Biochemist: What surface does our 66-residue minibinder cover on this bacterial acyl-CoA thioesterase?

Target: MYKPYFRAIPGAPPPLRLTLNRQVRFEEVDSMGVVWHGRYPSFFEDGRVALGRRYGISYSDFIREGVPVPVRQIQIDYCHPLRFEDEFEIETILHWSDAARINFEYAIRNLQGRLVATGCTVQLMLDRDFNLLLGPPPFFAEFLRRWRQGDLV

Starting binder: REYEKITISRDTAENLYLFDLITEEELEALIADVNGESDEVLSIEFKLAGKEKYLYSSNGEFYLYD

Folding the sequences together gives this model.
Amino acid sequence: MYKPYFRAIPGAPPPLRLTLNRQVRFEEVDSMGVVWHGRYPSFFEDGRVALGRRYGISYSDFIREGVPVPVRQIQIDYCHPLRFEDEFEIETILHWSDAARINFEYAIRNLQGRLVATGCTVQLMLDRDFNLLLGPPPFFAEFLRRWRQGDLV
Amino acid sequence: REYEKITISRDTAENLYLFDLITEEELEALIADVNGESDEVLSIEFKLAGKEKYLYSSNGEFYLYD
Repeated sequence: MYKPYFRAIPGAPPPLRLTLNRQVRFEEVDSMGVVWHGRYPSFFEDGRVALGRRYGISYSDFIREGVPVPVRQIQIDYCHPLRFEDEFEIETILHWSDAARINFEYAIRNLQGRLVATGCTVQLMLDRDFNLLLGPPPFFAEFLRRWRQGDLV
Repeated sequence: REYEKITISRDTAENLYLFDLITEEELEALIADVNGESDEVLSIEFKLAGKEKYLYSSNGEFYLYD
């Protein structure tokens, strides 16, 4: 069992989850025959992109609204290796926050259900001059409202 | 002077700290206030986008001034 990355928030709606399936590519493997540790942020990004597209909070939506969302923090815990042509799942979990930030958790598992890696990213929402926003922009506030009210599909 | 009533969650307080706008002591004080663990009036000054901001807290309500 790994420790939680984000505190429980009383009254928060359930996290949003999306699972992708991938297969390890030749270019992702290092000279030791395992996926190079530096590839896992890209796997996390794959999951975050898919979840964001699913709910209308993709990078394209943030770009359209003029709201940079850089990753401010990333944590990765490496549990077991992946090898060339291994199949794996990327579970992406969006945790509730009403601040100008996005709290993503990730769990990567192989086909045997074994935990390969876990982690999290925190993105901060900024204005066009890269100053911190004190609250979510209108389009994201609407997504949060729908999430809390159970109006997401 | 006009003020804006603002909602401050723990995550907003953490954002301010991560962006170096408040100190660790100020973060701890904000979190205690958000959690209802303090009955003291809280006052924090920080600079955002080159402008001074004043954050006041009383009875779990937050107010922001320029």

Structural biologist: A patch of strands and loops, partly charged and polar, partly rich in leucine, which it meets mainly through its first helix. Every structure and binding effect here comes from computation rather than experiment.

Biochemist: The first mutant has T12M and L18H, both in that helix. Binder T12 grazes target A99 and L134, while L18 rests on target Q73 and hydrogen-bonds to R72 through its backbone. Which direction does predicted binding move?

Structural biologist: Downward, so the starting design remains the baseline. M12 and binder F46 settle against target L134, but H18 loses Q73 and binder N15 loses target L124. Those losses may outweigh the gains.

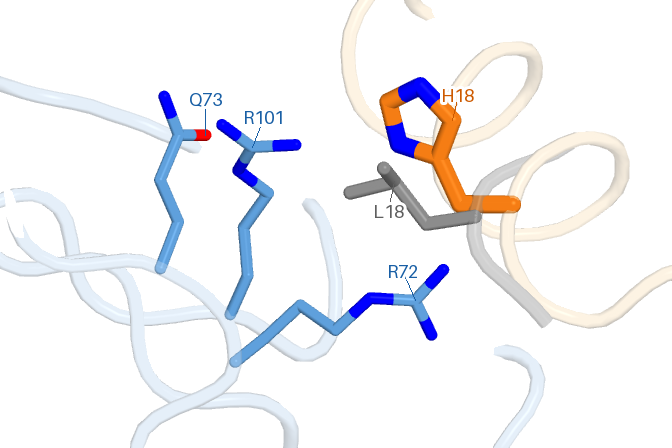
L18H near target R72, Q73 and R101, with the old side chain gray, the new one orange and the target blue. Each close-up shows one of several predicted models, with close polar atoms joined by dashes; a bond that most other predictions lack is treated as absent in the text.

Biochemist: Binder F19, in the same helix, lies against target L124, L126, N131 and L132. Give a verdict on F19R: tighter, looser, or the same?

Structural biologist: Tighter, as modelled, and F19R joins the baseline. Arginine keeps the leucine contacts, gives up N131 and hydrogen-bonds to the backbone of target F130. Its hydrocarbon stem probably stands in for the ring while its tip adds a polar anchor.

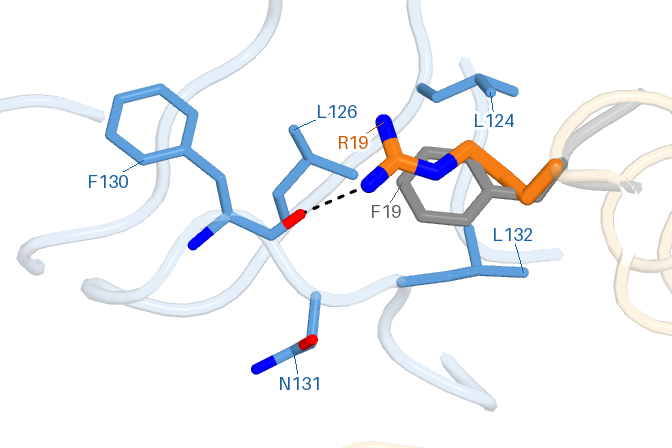
F19R among target L124, L126, F130, N131 and L132.

Biochemist: Binder T7 in a loop and E52 in strand 2 make no lasting contact, while helical R10 presses against the target's R7. What is your best estimate for T7N, R10H and E52T together?

Structural biologist: They strengthen predicted binding, and all three carry forward. H10 hydrogen-bonds to target R7, binder D11 gains a salt bridge to that arginine, and binder N7 brushes target D98. Relief of repulsion between positive charges is a plausible reason, though no mutation is isolated.

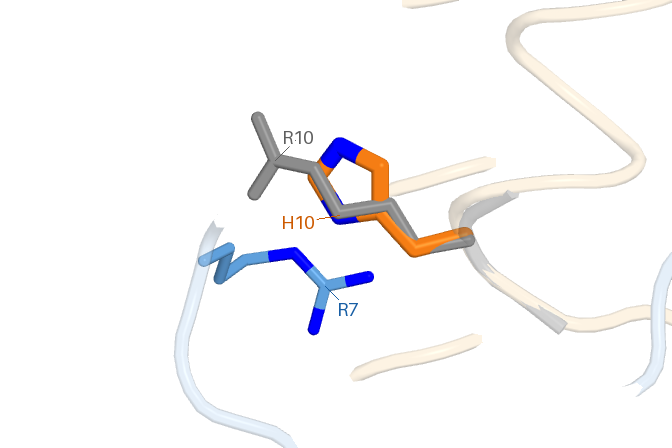
R10H beside target R7.

Biochemist: Binder R19 holds those leucines and the F130 backbone. Rank R19M against the baseline: which binds more strongly?

Structural biologist: Neither; they look equivalent in the prediction, so R19 stays. Methionine loses the hydrogen bond but keeps the leucines, and binder L18 gains target L124. Nonpolar packing may make up the difference.

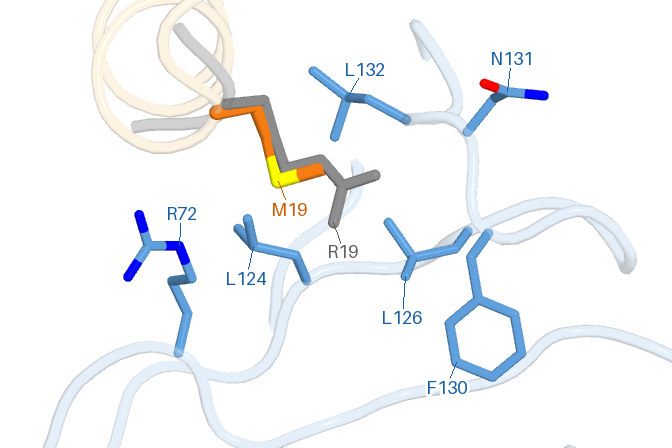
R19M near target L124, L126, F130 and L132.

Biochemist: Now R19I at that site, with L21F in the adjoining loop, where binder L21 touches target L132. Which way does binding move?

Structural biologist: Sharply downward, in the model. I19 reaches only target L132, and F21 has no stable partner. Short, branched isoleucine probably cannot span the patch, but either mutation could be responsible.

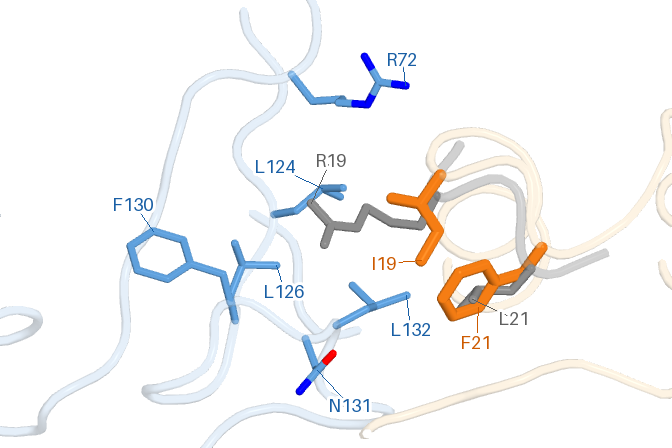
R19I and L21F near target L124, L126, F130 and L132.

Biochemist: Binder D11 forms salt bridges with target R7 and R101 and hydrogen bonds with S97 and N103. Binder E14 also pairs with R101, and L48 in strand 1 covers target L132 and L134. Your verdict on D11E, E14H and L48E?

Structural biologist: Predicted to be much looser. No reliable binding arrangement emerges, so the new contacts are unknown. Plausibly, the helix mutations upset the charged network while E48 puts a charge against leucines.

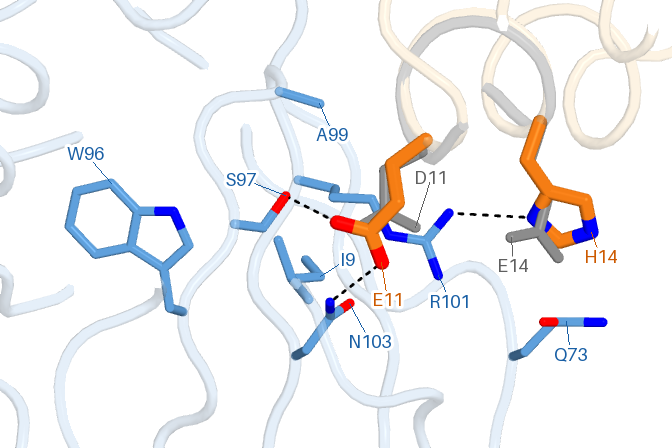
D11E and E14H near target S97, R101 and N103.

Biochemist: D11N alters that same network. It comes with L16S and L64I; helical L16 skims target L132 and L134, and L64 in strand 3 skims L134. Would you estimate that they strengthen, weaken or preserve binding?

Structural biologist: Weaken it greatly, by this computed estimate, and the binder's placement is uncertain. Asparagine cannot form salt bridges, and serine may deprive the helix of nonpolar support.

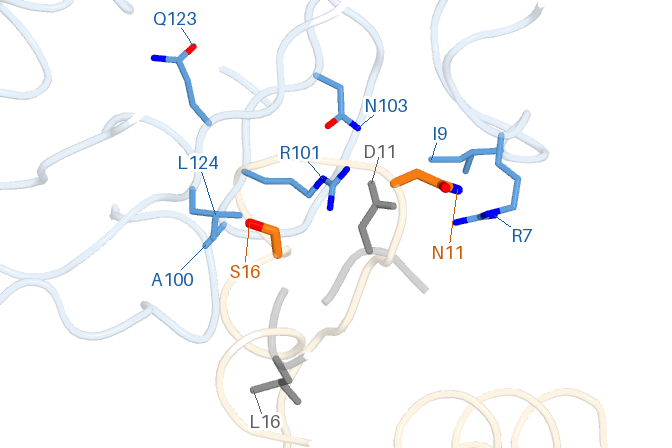
D11N and L16S, overlaid on the baseline pose, near target R7, R101 and N103.

Biochemist: Binder R1, at the N-terminus, and F62, in strand 3, have no consistent target contact. How does R1S with F62Y rank against the baseline?

Structural biologist: The mutant is predicted to bind more strongly and becomes the baseline. Neither new residue engages the target. Binder N7 gains a hydrogen bond to target D98, but the contacts don't explain how these mutations help.

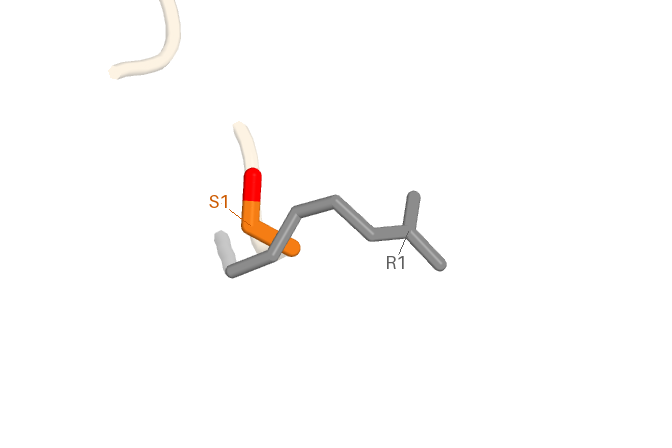
R1S, with no target residue close enough to draw.

Biochemist: Binder L16 and L64 lightly touch target L134, and L18 now lies against target R72 and Q73. Which direction does binding move with L16K, L18H and L64A?

Structural biologist: Steeply downward, the prediction says, with no dependable pose. Removing three leucines may damage both the interface and the binder's own packing.

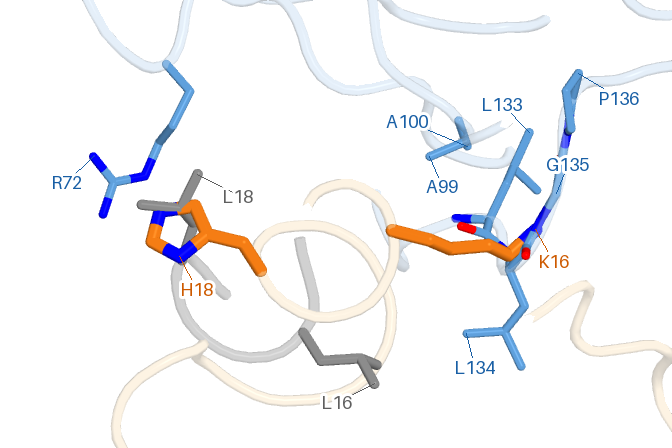
L18H and L16K, overlaid on the baseline pose, near target R72, A100 and L134.

Biochemist: Take L16F and L18H at those same helix sites, plus L48Q, whose leucine rests on target L134. Tighter, looser, or the same?

Structural biologist: Much looser, as computed. F16 meets target L132 and L134, H18 hydrogen-bonds to R72, and Q48 bonds to the L132 backbone. However, position 18 loses Q73, position 48 loses L134, and binder L21 and A49 lose target L132 and N131, respectively. The new contacts apparently cannot repay the lost packing.

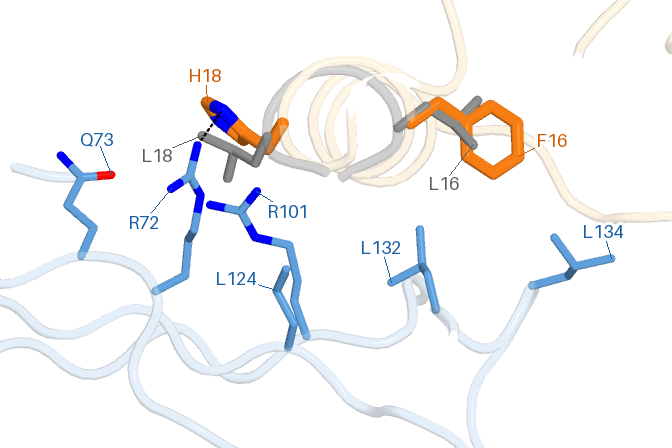
L18H and L16F near target R72, Q73, L132 and L134.

Biochemist: In a binder loop, I6 touches target L134 and S9 hydrogen-bonds to D98. Helical N15 bonds to target R101 and the A100 backbone while nestling against L124 and L132. Your best estimate for I6L, S9R and N15P?

Structural biologist: They greatly weaken predicted binding, leaving no trustworthy pose. Proline cannot make asparagine's hydrogen bonds and tends to break helices, so it is a likely culprit, though the others may contribute.

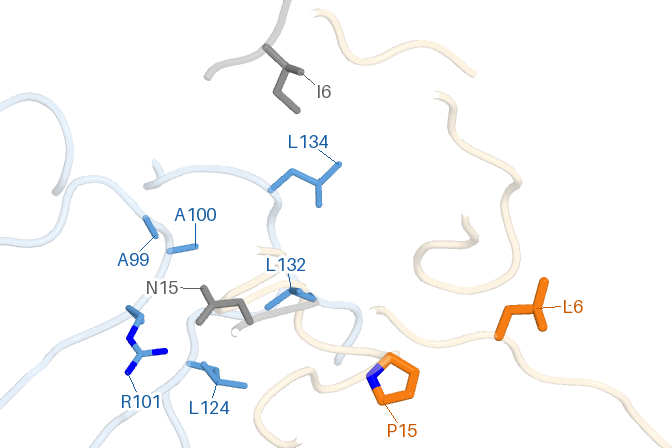
N15P and I6L, overlaid on the baseline pose, near target A100, R101 and L134.

Biochemist: Now L18H alone, replacing the leucine against target R72 and Q73. Which binds more strongly, mutant or baseline?

Structural biologist: The baseline, by a wide predicted margin. H18 still touches R72 but loses Q73 and the backbone hydrogen bond to R72. Here histidine alone does the harm, perhaps because its flat, polar ring fits less well against those side chains.

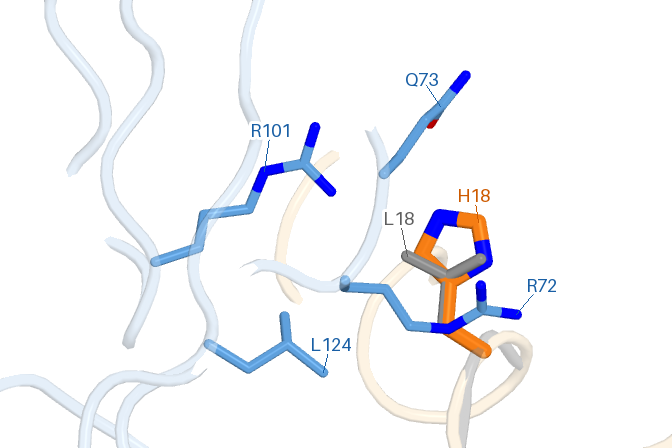
L18H near target R72, Q73, R101 and L124.

Biochemist: Binder N7 hydrogen-bonds to target D98, while L48 rests on target L134 and L64 grazes it. Where does binding go with N7Y, L48I and L64M?

Structural biologist: Downward, as modelled. Y7 bonds to and leans on D98, and both I48 and M64 contact L134. Binder A49 loses target N131, but otherwise the contacts offer little explanation.

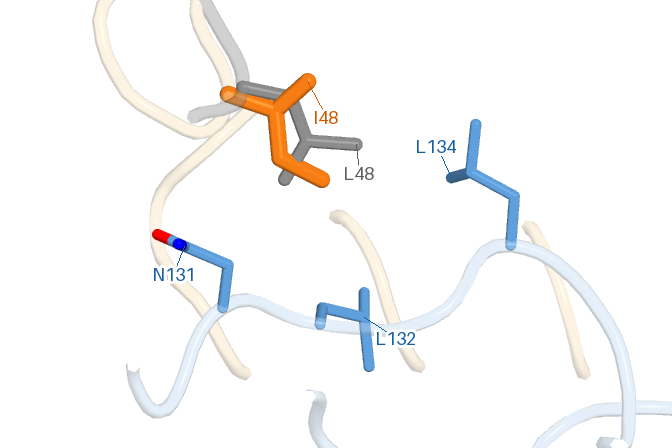
L48I near target N131, L132 and L134.

Biochemist: N7I also replaces that partner of D98, and A49Y enlarges the binder loop residue touching target N131. Your verdict on the pair?

Structural biologist: Looser, by prediction. Y49 keeps N131, while I7 loses the D98 bond and only brushes target L134. The missing bond may matter, as may tyrosine's bulk.

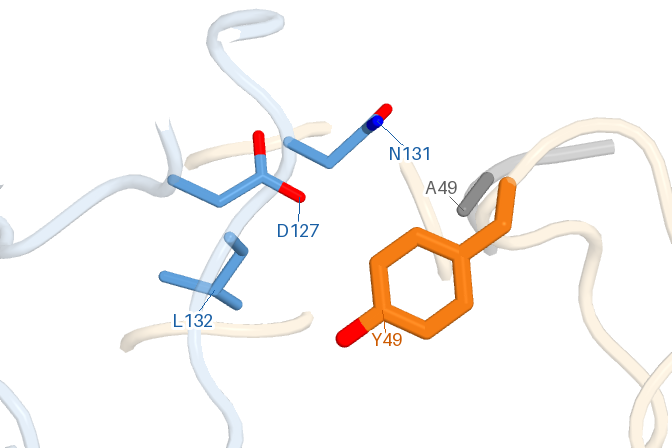
A49Y near target D127, N131 and L132.

Biochemist: Binder L16 makes only glancing contact with target L132 and L134. Does L16P strengthen, weaken or preserve binding?

Structural biologist: It weakens it severely, by this computed estimate, and the binder cannot be placed with confidence. With so little direct contact at stake, proline probably acts by distorting the helix that carries most of the interface.

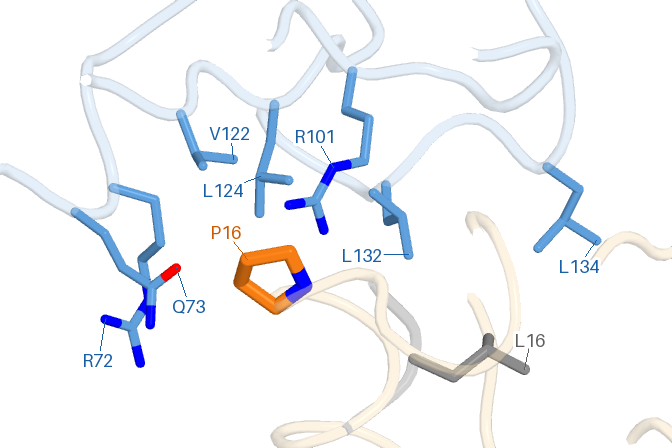
L16P, overlaid on the baseline pose, near target L124, L132 and L134.

Biochemist: Binder N15 bonds to target A100 and R101, L16 skims L132 and L134, and L18 meets R72 and Q73. Rank N15W, L16D and L18V together against the baseline.

Structural biologist: The baseline is expected to bind far more strongly; the mutant has no credible pose. Tryptophan may crowd asparagine's site, and aspartate and valine both suit helices less well than leucine.

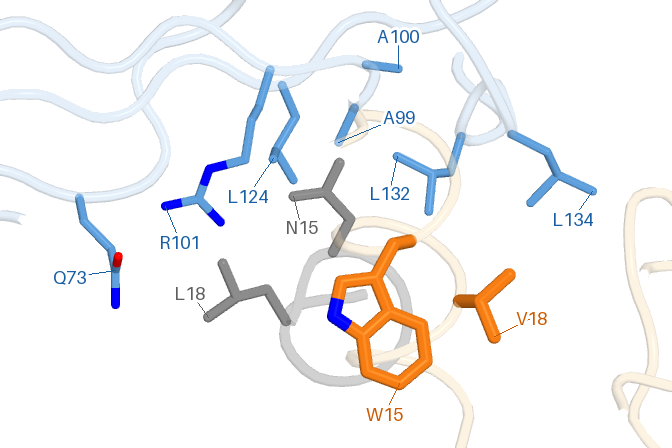
N15W and L18V, overlaid on the baseline pose, near target Q73, A100 and R101.

Biochemist: Which design comes out best overall?

Structural biologist: The one carrying R1S, T7N, R10H, F19R, E52T and F62Y. It is predicted to bind far better than the start, with a confidently modelled interface.

Its sequence: SEYEKINISHDTAENLYLRDLITEEELEALIADVNGESDEVLSIEFKLAGKTKYLYSSNGEYYLYD

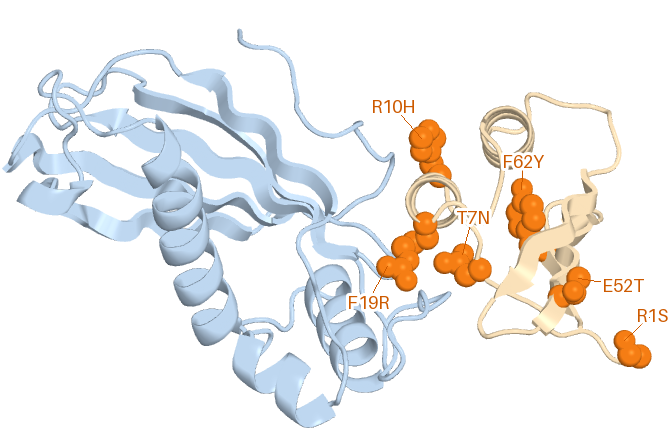
The final complex, with the target pale blue, the binder pale orange and side chains that differ from the start as orange spheres.

Biochemist: So what does this target want from a binder?

Structural biologist: The predictions favor an intact first helix with aspartate at 11 and glutamate at 14 pairing with target R101, and asparagine at 15 bonding to R101 and the A100 backbone. Histidine at 10 appears to suit target R7, and small polar residues at binder 7 and 9 serve target D98. Those preferences rest on contacts and grouped mutations.

Single mutations support leucine over histidine at 18, and a long, flexible arginine or methionine at 19 across the target's leucines. Binder I6, L21 and L48 add nonpolar cover for target L132 and L134. The predictions argue against proline in the helix and, less directly, against a positive charge beside target R7 or polar replacements for binder L16 and L48.